Mutating a nanobody against the lactose-specific EIIA component

The target was the PTS system lactose-specific EIIA component from Bacillota: MTKDEITMLGFEIVAYAGEARSKLIEALEAAKKGDYDKAETLCQSANQSILEAHKAQTSLLQEEATGSDIAFSVTLMHGQDHLMTTLLLQDMMKHLIELYKRG

The starting binder was this nanobody: QVQLQESGGGLVQPGGSLTLSCAASGYTMKWYESGWFRQAPGKENEGVAAINHNNTSSTYADSVKGRFTISRDNAKDTVYLRMNSLKPEDTAIYYCASEMRRPSQAFYVWYWGQGTQVTVSS

This is the structural model for those sequences.
């Protein structure tokens, strides 16, 4: 893949991981207001956005597995950072929502 | 509530030009990675162009390279997509998208625009 292709792939990862993060933050706001059904719906919607980010990441891994060189891209690193921090937030969501339920 | 708003879409003949604009409504925002996506009928959403926060790097899909130019005017907090040499296959809903935050916030949030239709037809 060229540097431009990798950079566009990185931007796509930023977009879908960012979308997921925004939904998880909105889920926390809903849970803060006591709307736990909305929070759950938003968490499930964030899952779909994370799946889209993983599709883009998977094509990068497949390209590397063929022995091709992967050019460095700051935008790709930014996308990976967003995806990993969003996955951490996703893992914490159950605990954070439980805290809101207990008051 | 912050929303991104696109403008400048419309009907244009093949070979024509349009410039799309994208601005946030409401608050002054700090913008980070920004860009444009498009979705043609029956197709998946695809990235078109991206620009980094300080305007030092821009990236384009192969299908639009050389014809489209993304830019940002930091004084106006507006992102543009100048589209030249338009083809029927460029017909799509174009979405602006960006990471943005208010200056008082600790982290960026992703926003999608509402979309603007571009139709290239004779």
């Amino acid at each position: 893949m060229t540097k431009d292709e990798i950079t566009m792939l990185g931007f796509e990862i930023v977009a879908y991981a960012g979308e997921a993060r925004s939904k998880l933050i909105e889920a926390l706001e809903a849970a803060k207001k006591g709307d736990y059904d909305k929070a759950e719906t938003l968490c499930q919607s964030a899952n779909q956005s994370i799946l889209e980010a993983h599709k883009a990441q998977t094509s990068l891994l497949q390209e590397e597995a063929t022995g091709s060189d992967i050019a460095f891209s700051v935008t790709l690193m930014h996308g990976q950072d967003h995806l990993m921090t969003t996955l951490l937030l996703q893992d914490m969501m159950k605990h954070l929502i439980e805290l809101y339920k207990r008051g | 509530q912050v929303q991104l708003q696109e403008s400048g879409g419309g009907l244009v003949q093949p070979g024509g030009s349009l410039t799309l604009s994208c601005a946030a409504s409401g608050y002054t925002m700090k913008w980070y990675e920004s860009g444009w996506f498009r979705q043609a009928p029956g197709k998946e959403n695809e990235g078109v162009a991206a620009i980094n926060h300080n305007n030092t790097s821009s990236t384009y899909a192969d299908s639009v390279k050389g014809r489209f130019t993304i830019s940002r005017d930091n004084a106006k907090d507006t992102v543009y997509l100048r589209m030249n040499s338009l083809k029927p296959e460029d017909t799509a809903i174009y979405y602006c998208a960006s990471e943005m935050r208010r200056p008082s916030q600790a982290f960026y949030v992703w926003y999608w625009g509402q979309g603007t239709q571009v139709t290239v037809s004779s």

The site lay on the target's helices. It included a nonpolar patch at F11, V14 and A15, a stretch running from G18 through R21 and S22 to I25, and the histidines H78 and H82. Numbering is sequential along each chain, not by an antibody scheme, and all mutations were in the binder. Structures and outcomes alike came from comparing computed models, and nothing was measured.

The first mutant combined Y32L in CDR1 with W110A in CDR3. Y32 had rested against target H78, while W110 had covered target F11, V14, A15, G18 and E19. This was a far better predicted binder and became the running best. L32 made no steady contact, but A110 sat against target A15 and G18, forming a backbone-to-backbone hydrogen bond with the latter. Alanine probably let the loop approach the helix more closely, although neither mutation was tested alone.

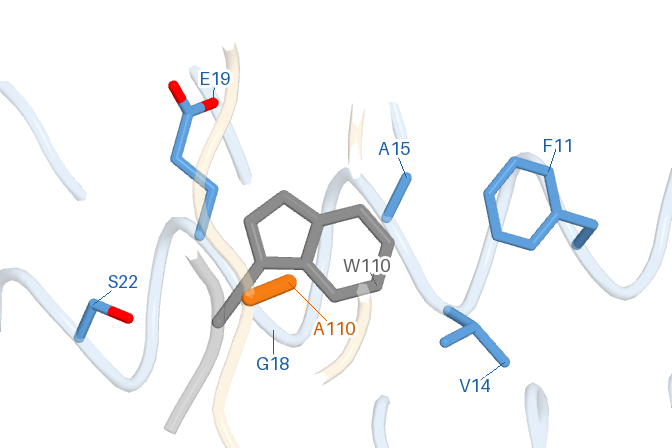
W110A near target F11, A15, G18 and S22, with the old side chain gray, the new one orange and target residues blue. Dashes in these pictures mark polar contacts in a single prediction; the text goes by what most predictions agree on, which may be fewer bonds.

Next came Y108E with A110Q. Y108 had lain against target H78 and H82, its backbone bonded to target R21, and A110 against target A15 and G18. Predicted binding was weaker. E108 only grazed the target, and Q110 reached target E19 but lacked the bond to G18, suggesting that a longer side chain held the loop away.

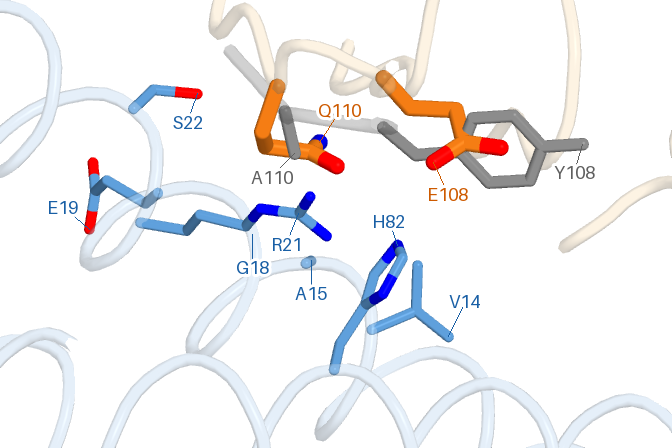
A110Q and Y108E beside target A15, G18, E19, R21 and H82.

Y108T and V109Y replaced the same tyrosine and a valine that had touched target R21 and S22. Predicted binding was essentially unchanged, and the running best stayed. T108 made little contact, while Y109 met target S22 and I25 and binder F107 reached target R21. Gains may have offset losses.

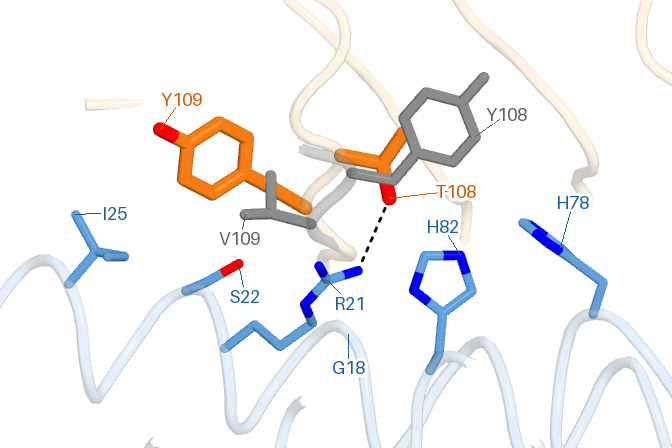
V109Y and Y108T with target R21, S22, I25, H78 and H82.

E99K was paired with F107Y. In CDR3, E99 had hydrogen-bonded to target H78 and H82, and F107 had leaned on target I25. The mutant was a far poorer predicted binder and could not be placed reliably. Lysine cannot accept hydrogen bonds as a carboxylate does, which may have contributed.

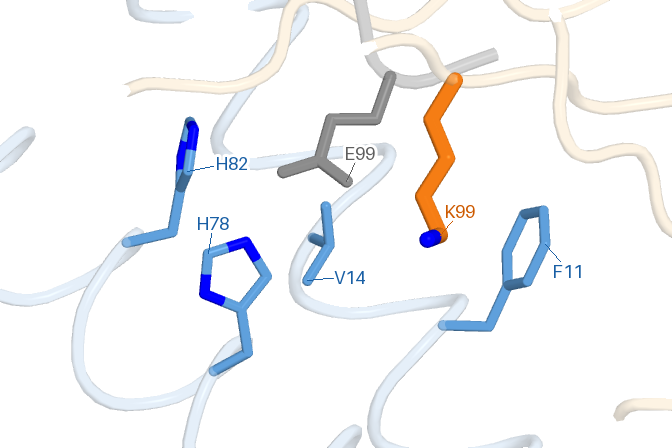
E99K near target F11, V14, H78 and H82.

In CDR1, E33I and S34Y changed a residue resting on target F11 and a neighbor that only brushed it. The pair was predicted to bind much more weakly. Both positions kept similar contacts with F11, so the contacts did not explain the drop.

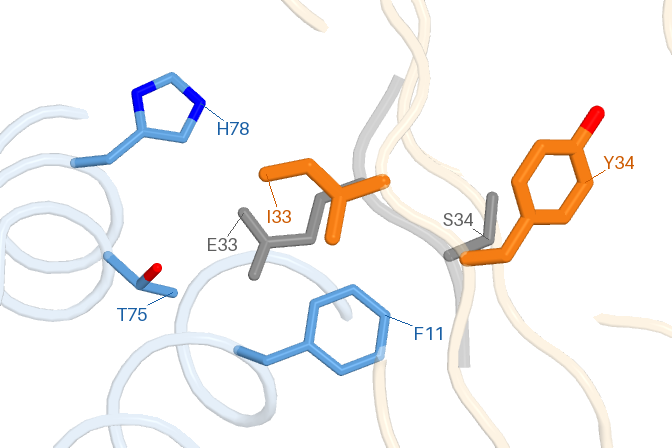
E33I and S34Y beside target F11, T75 and H78.

Another mutant carried G35Y, T59I and A110E. G35 had grazed target F11, T59 in CDR2 had touched target D4, T7 and M8, and A110 had adjoined target G18. Predicted binding fell sharply, and no dependable arrangement emerged. Crowding at 35 or 110 was a plausible cause.

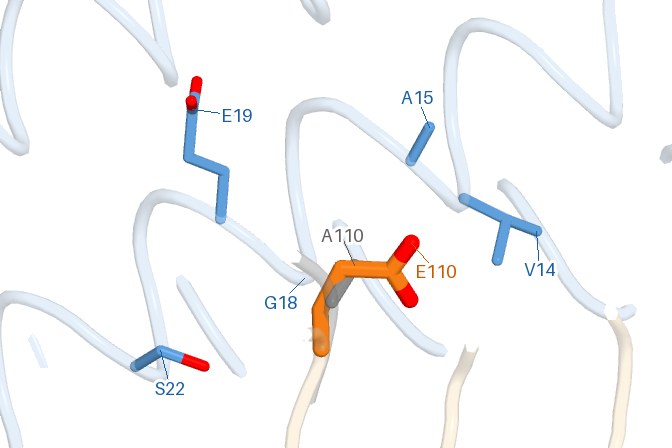
A110E near target A15, G18, E19 and S22.

E33L, S34E and A110L altered the two residues beside target F11 and the alanine at target G18. The result was a much poorer predicted binder. L33 still touched F11, but the backbone bonds from binder 108 and 110 to target R21, G18 and S22 disappeared, as did the contacts of binder V109. Leucine at 110 may have pried CDR3 off the helix.

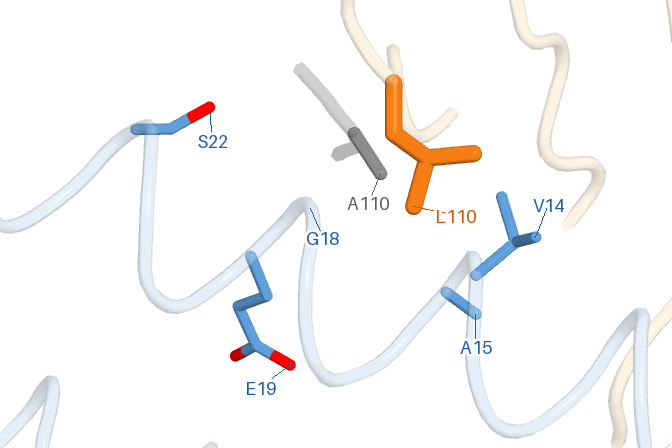
A110L beside target V14, A15, G18 and S22.

G35L and V109I enlarged the glycine near target F11 and the valine against target R21 and S22. Binding was predicted to be far weaker. L35 met target F11 and E12, while binder F37 lost F11 and I109 retained only R21. The leucine possibly intruded where F37 had met the helix.

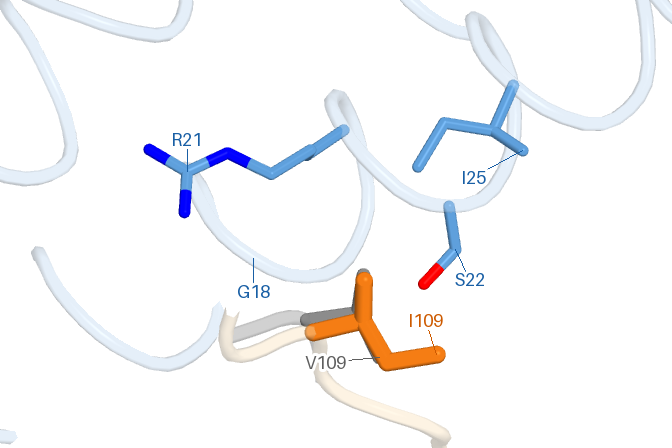
V109I with target G18, R21, S22 and I25.

E33S, G35Q and Y108K followed, replacing two residues near target F11 and the tyrosine against the target histidines. This mutant was a far poorer predicted binder. The nanobody shifted: Q35 touched F11, binder S33 and F37 did not, and K108 kept target R21 and H82 but not H78. Again, a side chain at 35 appeared to compete with F37.

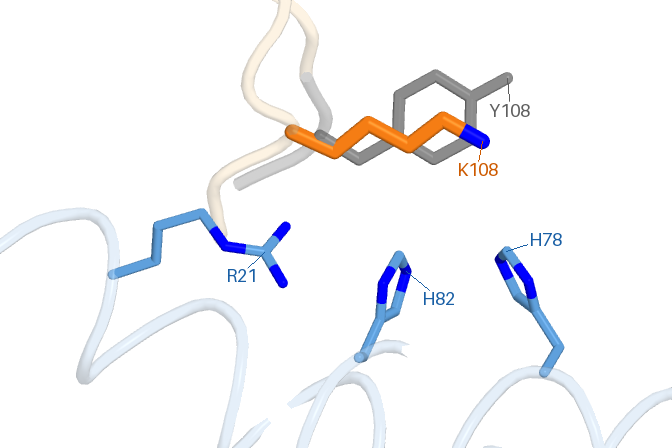
Y108K beside target R21, H78 and H82.

E33L, F107I and Y108E were then combined. E33 had touched target F11, F107 target I25, and Y108 target R21, H78 and H82. The mutant was predicted to bind more tightly and became the running best, with Y32L and W110A retained. L33 spanned target F11 and V14, I107 kept I25, and E108 kept R21 and H82. Binder G47 also regained a backbone bond to target E12. Leucine plausibly suited the nonpolar patch, though no mutation was isolated. E33L and Y108E had each appeared in a poorer mutant, so their partners evidently mattered.

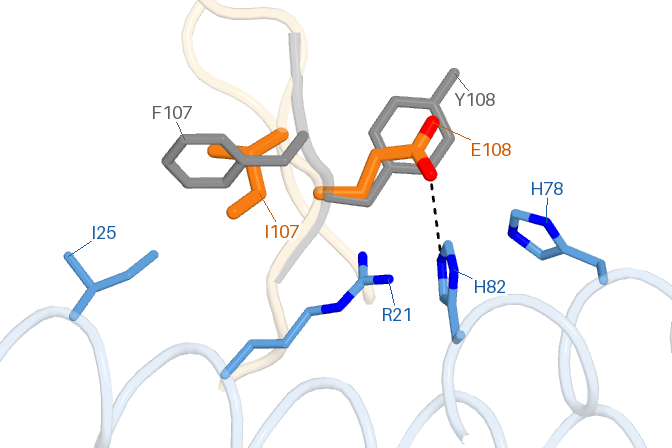
Y108E and F107I with target R21, I25, H78 and H82.

On this background, S34R, G35S and Y111R replaced two residues skimming target F11 and a tyrosine against target S22. Predicted binding was much weaker, with no trustworthy placement of the nanobody. Two bulky, charged arginines may have been hard to accommodate.

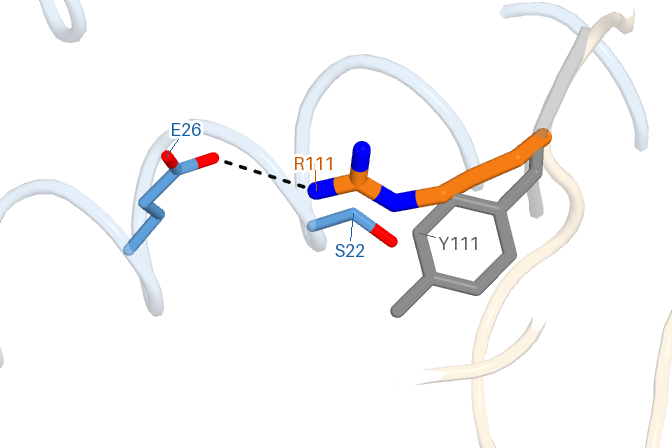
Y111R near target S22 and E26.

E99R and Y111S removed the glutamate bonded to the target histidines and the ring against target S22. A far poorer predicted binder resulted, and its position was uncertain. As with lysine, loss of the hydrogen-bond acceptor at 99 was a likely contributor.

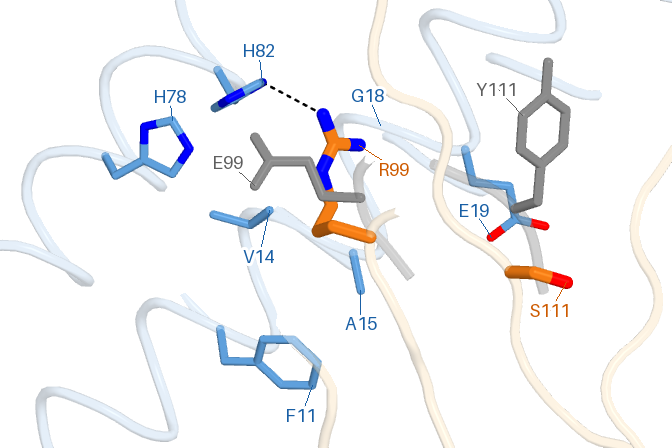
E99R and Y111S with target V14, G18, E19, H78 and H82.

A97T, E99R and A110L were tried together. A97 had lightly touched target F11 and A15, E99 had held the target histidines, and A110 had bonded to target G18 and S22. The mutant was predicted to bind far more weakly and gave no convincing complex. Both sets of CDR3 hydrogen bonds may have been disrupted.

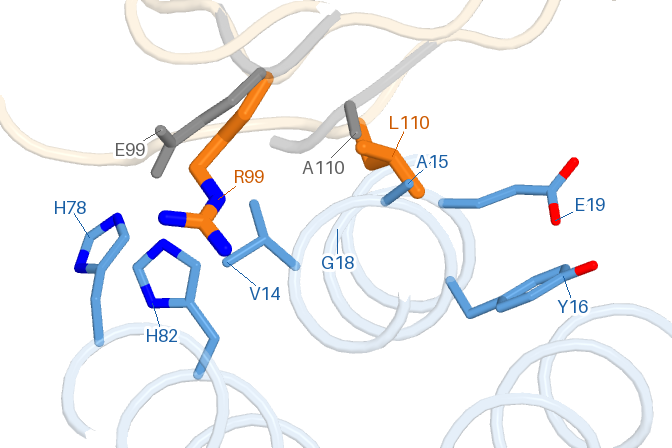
A110L and E99R, laid onto the earlier design's pose, near target A15, G18, H78 and H82.

S34M, G35Y and E99I changed the small residues bordering target F11 and the glutamate facing target H78 and H82. This was a much poorer predicted binder, without a reliable orientation. Isoleucine's side chain cannot hydrogen-bond and tyrosine may have crowded position 35, but these effects could not be separated.

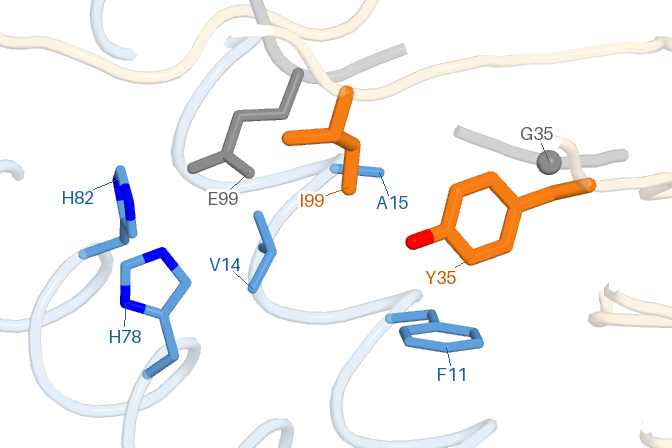
E99I and G35Y beside target F11, V14, H78 and H82.

L33Y, E108Q and Y111F came next. L33 had touched target F11 and V14, E108 target R21 and H82, and Y111 target S22. Predicted binding weakened. Y33 gained a hydrogen bond to target T75 and Q108 one to target H78, while F111 kept S22. However, Y33 lost V14, and binder G47 lost its bond to target E12. The new polar contacts apparently did not make up for the losses.

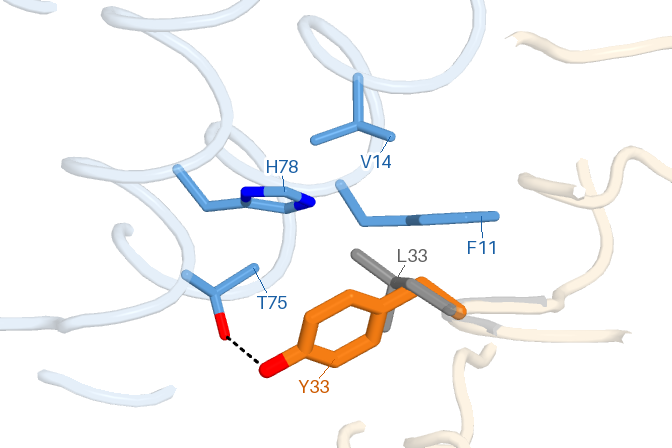
L33Y near target F11, V14, T75 and H78.

S34A, G35P and T59I replaced the two residues at the edge of target F11 and the threonine against target D4, T7 and M8. The mutant was predicted to bind much more weakly. P35 and I59 both met F11, but I59 lost D4, binder I107 lost target I25, and binder E108 lost target H82. Proline may have distorted the strand and altered how the nanobody sat.

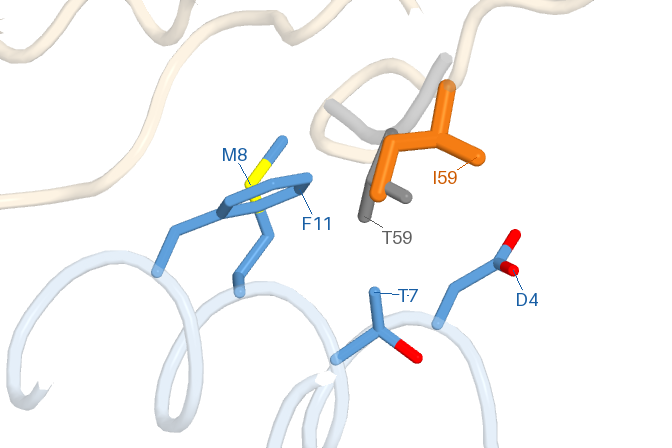
T59I with target D4, T7, M8 and F11.

The best design overall carried Y32L, E33L, F107I, Y108E and W110A. It was a far better predicted binder than the start, with a confidently modelled interface.

Its sequence was: QVQLQESGGGLVQPGGSLTLSCAASGYTMKWLLSGWFRQAPGKENEGVAAINHNNTSSTYADSVKGRFTISRDNAKDTVYLRMNSLKPEDTAIYYCASEMRRPSQAIEVAYWGQGTQVTVSS

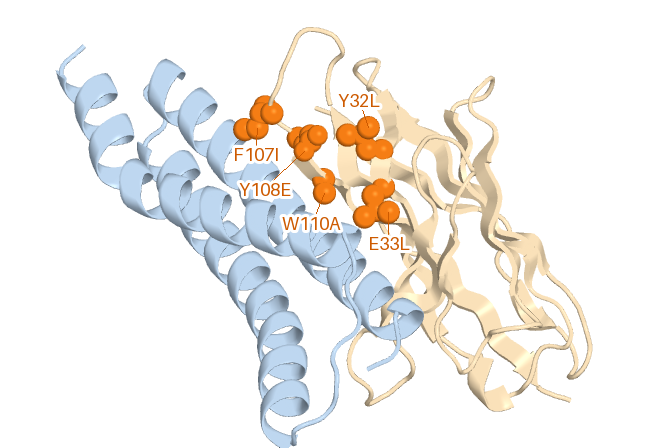
The whole final complex, with the target pale blue, the binder pale orange and side chains that differ from the start as orange spheres.

For this target, the predictions favored a small residue at binder 110, with the CDR3 backbone close enough to hydrogen-bond to target G18, R21 and S22. They also favored glutamate at 99, facing target H78 and H82, and nonpolar cover for target F11 and V14, supplied by L33 with F37 and A50 alongside F11. A hydrophobic residue at 107 met target I25, and T59 and K65 held the region around target D4. Position 108 tolerated more variety.

The predictions disfavored mutants that enlarged A110, replaced E99, or changed S34 or G35, even though those two small residues scarcely met the target. Because every mutant carried several mutations, these preferences remained inferences from recurring patterns.